The target was a DUF7053 domain-containing protein from Hypocreales.

Target sequence: MSSWLNTTATLQNVTTLPAGISIAKALEVIQNHNLHMQCDPHMVKYESIPRPSKVETPTIPANSGLVAVGEPEYYCVTDKVHTLPAGLWDSNVESTNEFVNLEKGVFVRLYSPLNVVMETVWTVRENGNGGIELVEDVLIKASRLLVGTVKNMCSTNWTTFHGKIVNLMKEGSSSSS

Starting minibinder sequence: MKMTKEQRERYEELMELLREFLKEAKSSGKKWNIYFVAASGKKELKKQGFDVSDDEIVKFVRS

The two are predicted to dock like this:
């Protein structure tokens, strides 16, 4: 019997991009690992690290359009995490981030304390109305005790993260008439 | 409220898991891990229908 004490959760966050942002510009921004990490509102600092000796096959469902176009790059990322009600001290948390640029986006895997693993696929796609969407698909692997809290954290501040990414896209897309 | 046999078994499984994670978090030397596990555990237990006091959680941390 598979253990019910270890489980996964998924979510998807979608942002429609403002007019004037091209797919190419959107890809350029999300595939720039420095800019991507800088948009995380909790990130304090990061540094490049060597490839870990063991790298597992991703669990997040691959679709046929997700083709790697670069070598994996690894970073040690320090985040400030709010875990308690207002007025309590923030704590720094270190994680290992794996970034792999894809033909239509970027794959990001985060190894956090307490055996929490998050796999994220960021994609840029056209919608049916001629607009462009930024899509973030997240798979969380964690203990049942933790998975709900981690999912809630991912669901709470994603609009700030997406908003900062879009602002960078707009800064480089100053094509106003 | 009186728990069924199945509810008691699930409660005990969740509490055993919580104790193991609190022990692991304590051994990490990082207070954030302890607070994170305690808050998450209380929330999950409440979601499963078990109202666990902060005092009960603190007992496990200090053991």
């Amino acid at each position: 019997m598979s253990s019910w004490l270890n489980t996964t959760a998924t979510l998807q966050n979608v942002t429609t991009l403002p007019a004037g942002i091209s797919i190419a510009k959107a890809l350029e921004v999300i595939q720039n690992h420095n800019l991507h990490m800088q948009c995380d509102p909790h990130m304090v600092k990061y540094e490049s690290i060597p490839r870990p000796s063991k790298v597992e096959t991703p669990t997040i469902p691959a679709n046929s359009g997700l083709v790697a176009v670069g070598e994996p790059e690894y970073y040690c990322v320090t985040d400030k995490v709010h875990t308690l009600p207002a007025g309590l001290w923030d704590s720094n948390v270190e994680s290992t981030n794996e970034f792999v640029n894809l033909e239509k986006g970027v794959f990001v895997r985060l190894y956090s304390p307490l055996n929490v693993v998050m796999e994220t696929v960021w994609t840029v796609r056209e919608n049916g109305n001629g607009g462009i969407e930024l899509v973030e698909d997240v798979l969380i692997k964690a203990s049942r005790l933790l998975v709900g809290t981690v999912k809630n954290m991912c669901s709470t501040n994603w609009t700030t993260f997406h908003g900062k990414i879009v602002n960078l896209m707009k800064e480089g897309s100053s094509s106003s008439s | 409220m009186k728990m069924t046999k199945e509810q008691r078994e699930r409660y005990e499984e969740l509490m055993e898991l919580l104790r193991e994670f609190l022990k692991e978090a304590k051994s990490s030397g990082k207070k954030w891990n302890i607070y994170f596990v305690a808050a998450s555990g209380k929330k999950e237990l409440k979601k499963q229908g078990f109202d666990v006091s902060d005092d009960e959680i603190v007992k496990f941390v200090r053991s």

All structures and binding outcomes described here were predicted, and none was measured.

## Variant 1: E13W

The E13W swap was predicted to compromise binding relative to the starting design. In the binder's first helix, E13 had formed a hydrogen bond to target W4, whereas the tryptophan variant could not be placed reliably on the target. The bulky indole may have been hard to accommodate beside W4. The starting design remained the incumbent.

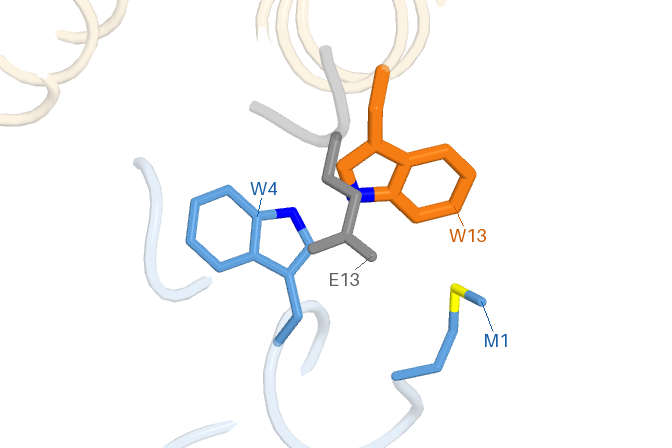
E13W beside target M1 and W4, with the old side chain in gray, the new one in orange and target residues in blue. In every panel, a dashed line is a polar contact in that particular model; only those that persist from model to model count as bonds in the text.

## Variant 2: N33L

Introduced into the incumbent, N33L produced a predicted gain in binding and was kept. The asparagine, in the binder's second helix, had only grazed target P113 and L114, while leucine settled against L114. A nonpolar side chain probably suited this hydrophobic patch better than an amide.

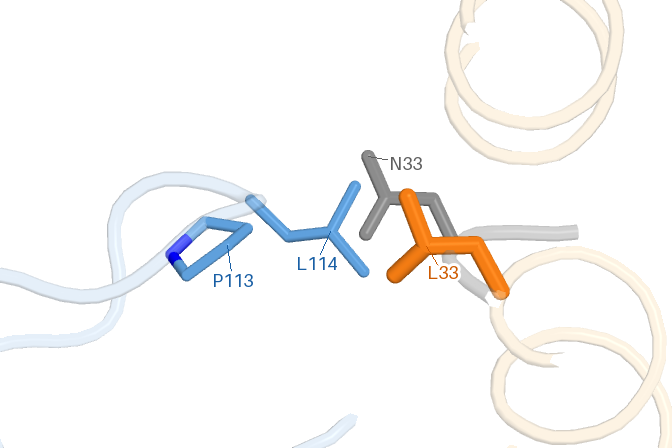
N33L with target P113 and L114.

## Variant 3: W32S

The W32S variant showed improved binding in the prediction and became the incumbent. From the second helix, tryptophan had lain against target V81, W89, S91 and V93, of which serine retained only V81. Binder L17 also lost its packing with target L5, and binder L33 with target L114. These losses did not explain the gain.

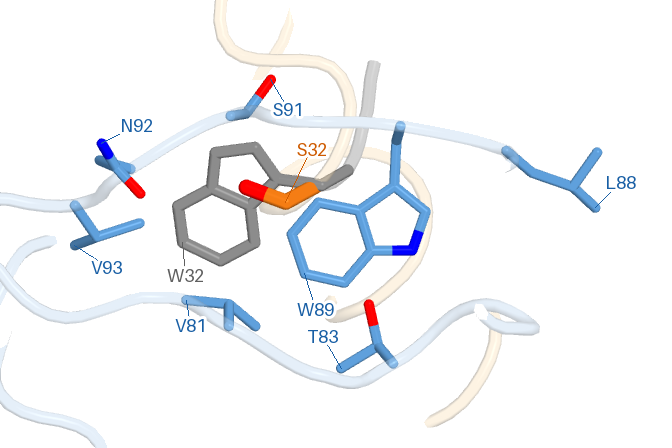
W32S among target residues including V81, W89, S91 and V93.

## Variant 4: G41Y

Bearing G41Y, the binder was predicted to bind far less strongly, and the swap was discarded. The second-helix glycine had lightly touched target L145, but tyrosine left no dependable model of the complex. Glycine lets a helix approach its partner closely, and there was probably no room for an aromatic ring.

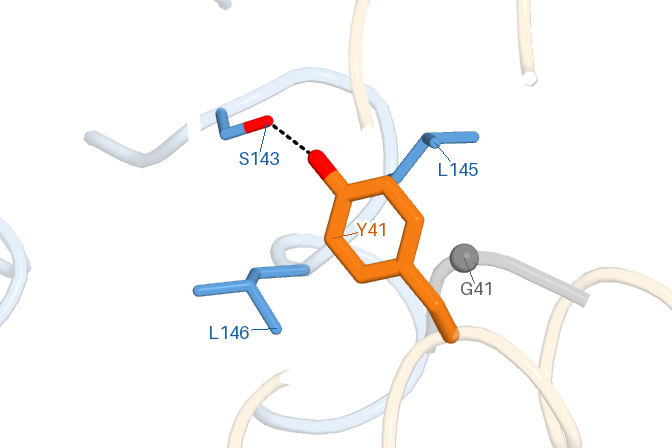
G41Y with target S143, L145 and L146.

## Variant 5: F21L

F21L registered as a computed improvement on the incumbent and was carried forward. In the first helix, leucine preserved the phenylalanine's contacts with target S143, L145 and L146 but no longer reached L114. Binder S40 gained a hydrogen bond to the backbone of target L145 and shifted its packing from target L146 to T149, while binder S32 left target V81. The smaller hydrophobic residue may have let the neighbouring helix seat more favorably.

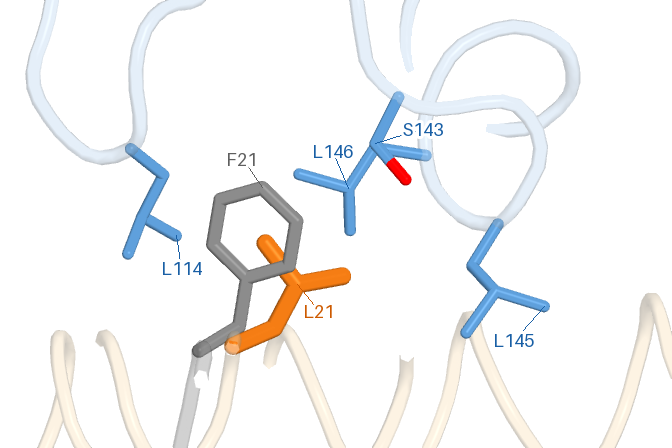
F21L with target L114, S143, L145 and L146.

## Variant 6: V37L

V37L was expected to leave binding essentially untouched and was not adopted. This second-helix position exchanged target L114 for L146. Binder R10, E13 and L14 gained contacts with target W4, but binder L21 lost target L146 and binder F36 lost target L114. The longer side chain appeared to redistribute contacts without net benefit.

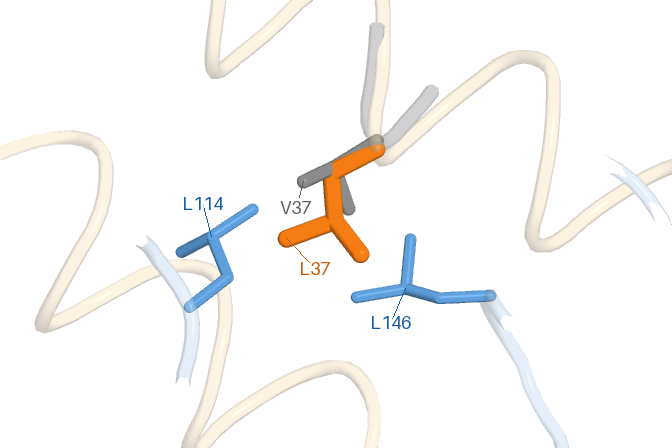
V37L with target L114 and L146.

## Variant 7: E44A

Placed in the incumbent, E44A produced no net change in predicted binding, so E44 stayed. Both residues rested against target L145 from the second helix, suggesting that this contact did not need the carboxylate. Elsewhere, binder S32 regained target V81, and binder R10 came close to the like charge of target R144.

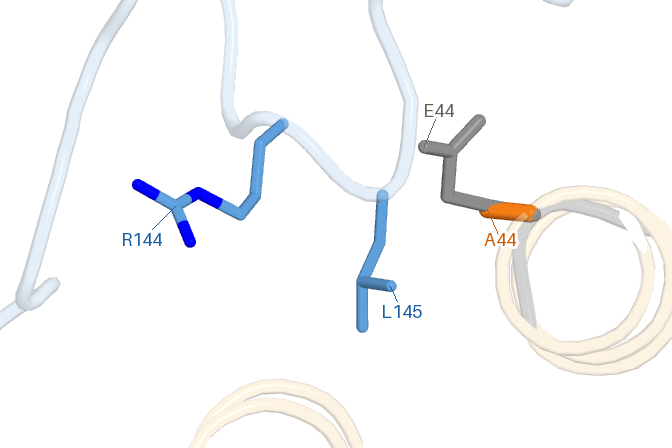
E44A beside target R144 and L145.

## Variant 8: L14I

The L14I variant showed reduced binding in the model and was set aside. Leucine, in the first helix, had skimmed target R144 and L145, and isoleucine skimmed only L145. More tellingly, binder S40 lost its hydrogen bond to the target L145 backbone and its packing against target T149. The β-branched side chain may have shifted how the helices met the target.

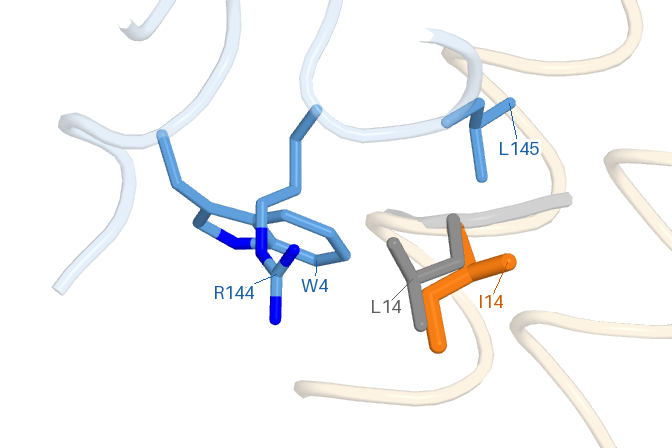
L14I with target W4, R144 and L145.

## Variant 9: K31L

With K31L, the binder was predicted to bind about as strongly as the incumbent, which was retained. The second-helix lysine had made no consistent target contact, whereas leucine reached target W89. Binder R10 gained packing with target W4 and binder E44 with target R144, but binder L33 lost target P113. The added hydrophobic contact thus brought no evident advantage.

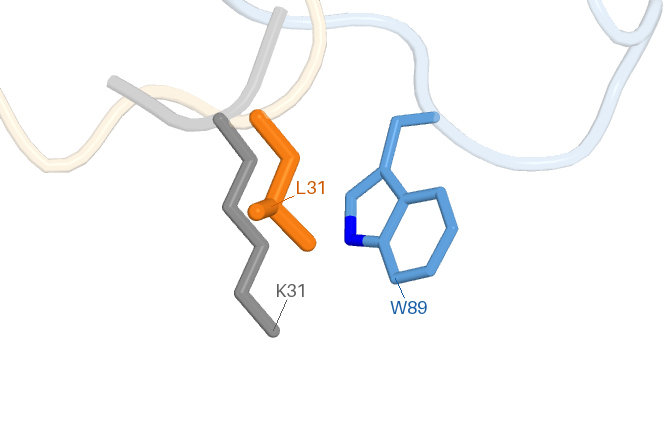
K31L beside target W89.

## Variant 10: A25T

A25T was a computed regression from the incumbent and was dropped. Alanine in the first helix had just reached target L114, and threonine made fuller contact with it, which by itself did not account for the loss. Threonine's lower helix propensity, or a hydroxyl placed against a nonpolar surface, may have been responsible.

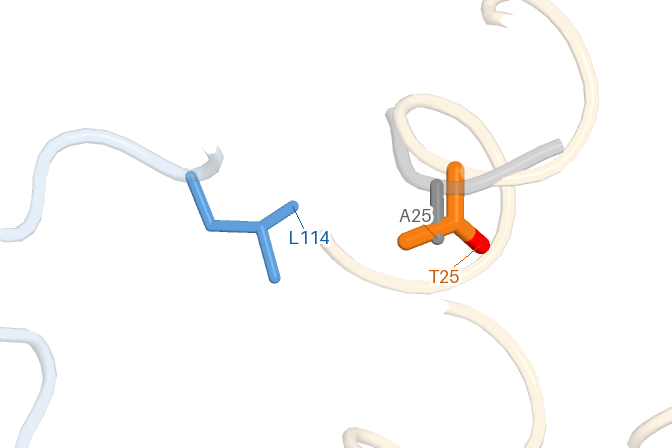
A25T beside target L114.

## Variant 11: E13A

E13A was predicted to improve binding and entered the incumbent. The glutamate had been lying against target W4. Alanine hardly touched that ring, but binder R10 and L14 both gained packing against it. Together with the loss predicted for E13W, this suggested that a small residue at position 13 gave its helical neighbours better access to W4.

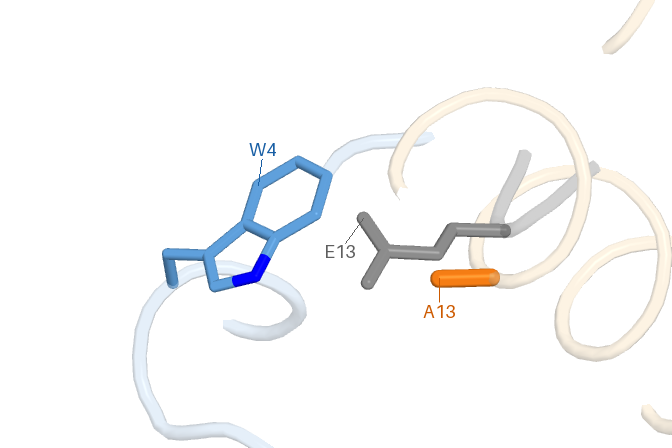
E13A beside target W4.

## Variant 12: L33E and E44L

Introduced together, L33E and E44L produced a large predicted loss in binding, and neither was kept. Binder L33 had been in slight contact with target V93, P113 and L114, and binder E44 had leaned on target L145. The double variant yielded no trustworthy bound arrangement. A charge beside the hydrophobic patch was a plausible cause, consistent with the gain from N33L, but neither swap was tested alone, and tolerance of alanine at position 44 did not establish tolerance of leucine.

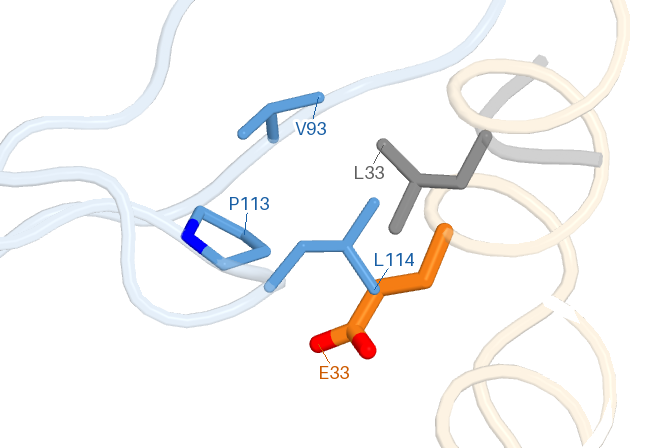
L33E with target V93, P113 and L114.

## Variant 13: Y35E

The Y35E variant showed roughly unchanged binding in the prediction, and Y35 was retained. Tyrosine and glutamate each met target L84 from the second helix. The methylene groups of glutamate may have supplied enough nonpolar surface to stand in for the ring.

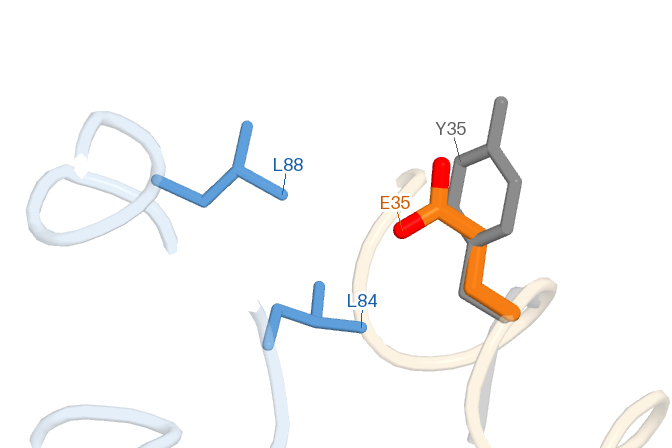
Y35E with target L84 and L88.

## Variant 14: K30V

Carrying K30V, the binder had much the same modelled affinity, and the incumbent stood. The lysine, in a binder loop, had lain against target N92 and hydrogen-bonded to its backbone, while valine only brushed target S91, N92 and N92's neighbour V93. The hydrogen bond apparently contributed little, as is common where water can compete for the same groups.

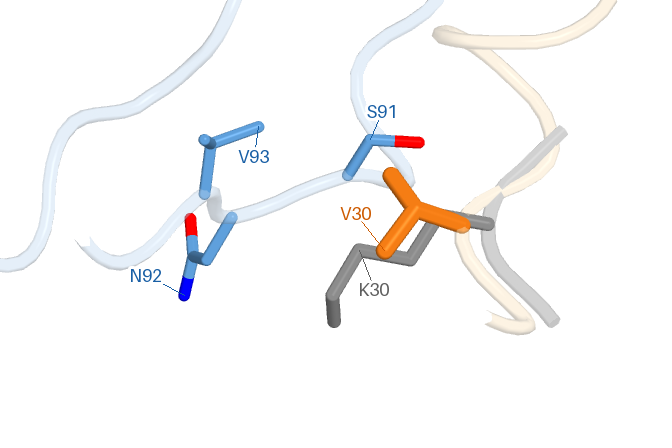
K30V with target S91, N92 and V93.

## Variant 15: Q48E and F60A

The pair Q48E and F60A marked a predicted improvement on the incumbent, and both were carried forward. In the second helix, Q48 had scarcely touched target R144, whereas glutamate formed a salt bridge with it. Position 60, in the third helix, had no persistent target contact before or after. Binder A13 also gained packing with target W4, and binder F36 with target M153. The charge pair offered the most direct explanation, although its effect could not be separated from that of F60A.

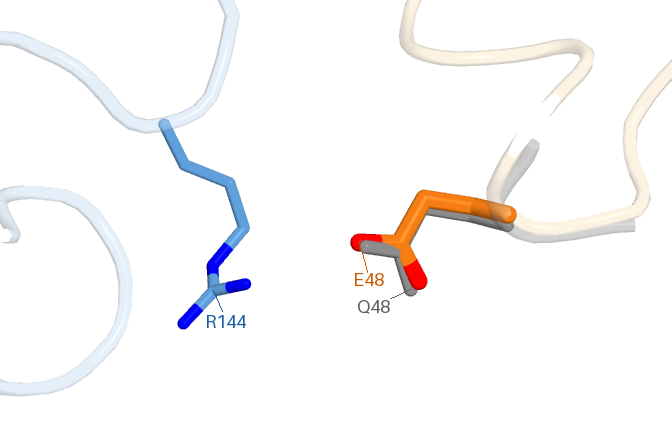
Q48E beside target R144.

## Variant 16: L17M

L17M was expected to leave binding about the same and was not taken up. In the first helix, methionine kept the leucine's contacts with target L5 and L145 and added target S143, while binder L14 gained packing with target L145. Either hydrophobic side chain seemed to fill this site adequately.

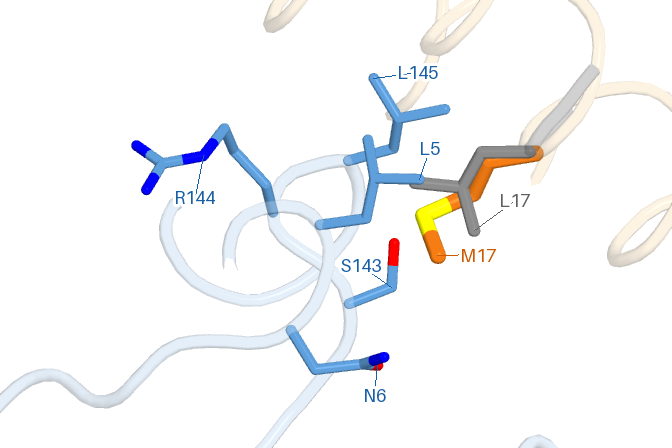
L17M among target residues including L5, S143 and L145.

## The final design

The best design combined E13A, F21L, W32S, N33L, Q48E and F60A. It was predicted to bind far better than the starting design, and its interface was modelled with confidence.

Final sequence: MKMTKEQRERYEALMELLRELLKEAKSSGKKSLIYFVAASGKKELKKEGFDVSDDEIVKAVRS

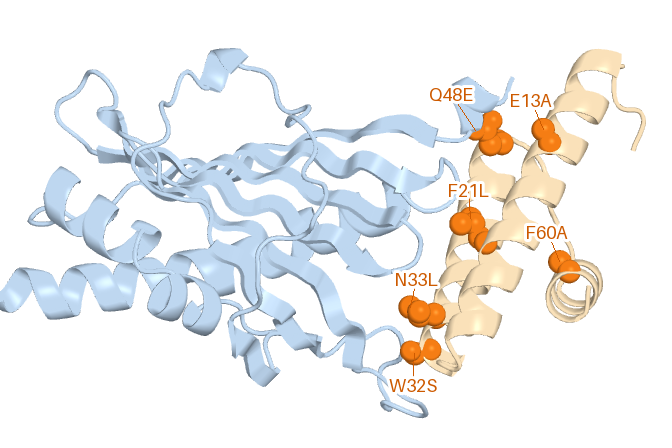
The final complex, with the target in pale blue, the binder in pale orange and side chains that differ from the start as orange spheres.

## What the predictions favored

The predictions favored a hydrophobic face, spread over the binder's first two helices, against the target's loop leucines. Binder L17, L18 and L21 gathered around target L145, binder L33 and V37 met target P113 and L114 respectively, and binder F36 spanned target T83, L114, L146, T149 and M153. Leucine was preferred to phenylalanine at binder position 21 and to asparagine at 33. Small residues were favored at 32 and at 13, where alanine shared target W4 with binder R10 and L14.

Polar contacts complemented this face. Binder S40 hydrogen-bonded to target T149 and the target L145 backbone, and an acidic residue at binder position 48 paired with target R144, although its benefit was seen only alongside F60A. Binder L18, F36 and S40 were never varied, so their importance rested on modelled contacts alone.

The swaps tried singly at binder positions 17, 30, 31, 35, 37 and 44 made little predicted difference, even when they added contacts. The predictions disfavored tryptophan at 13, the β-branched replacements at 14 and 25 and, most strongly, tyrosine in place of G41 and the combination of L33E with E44L.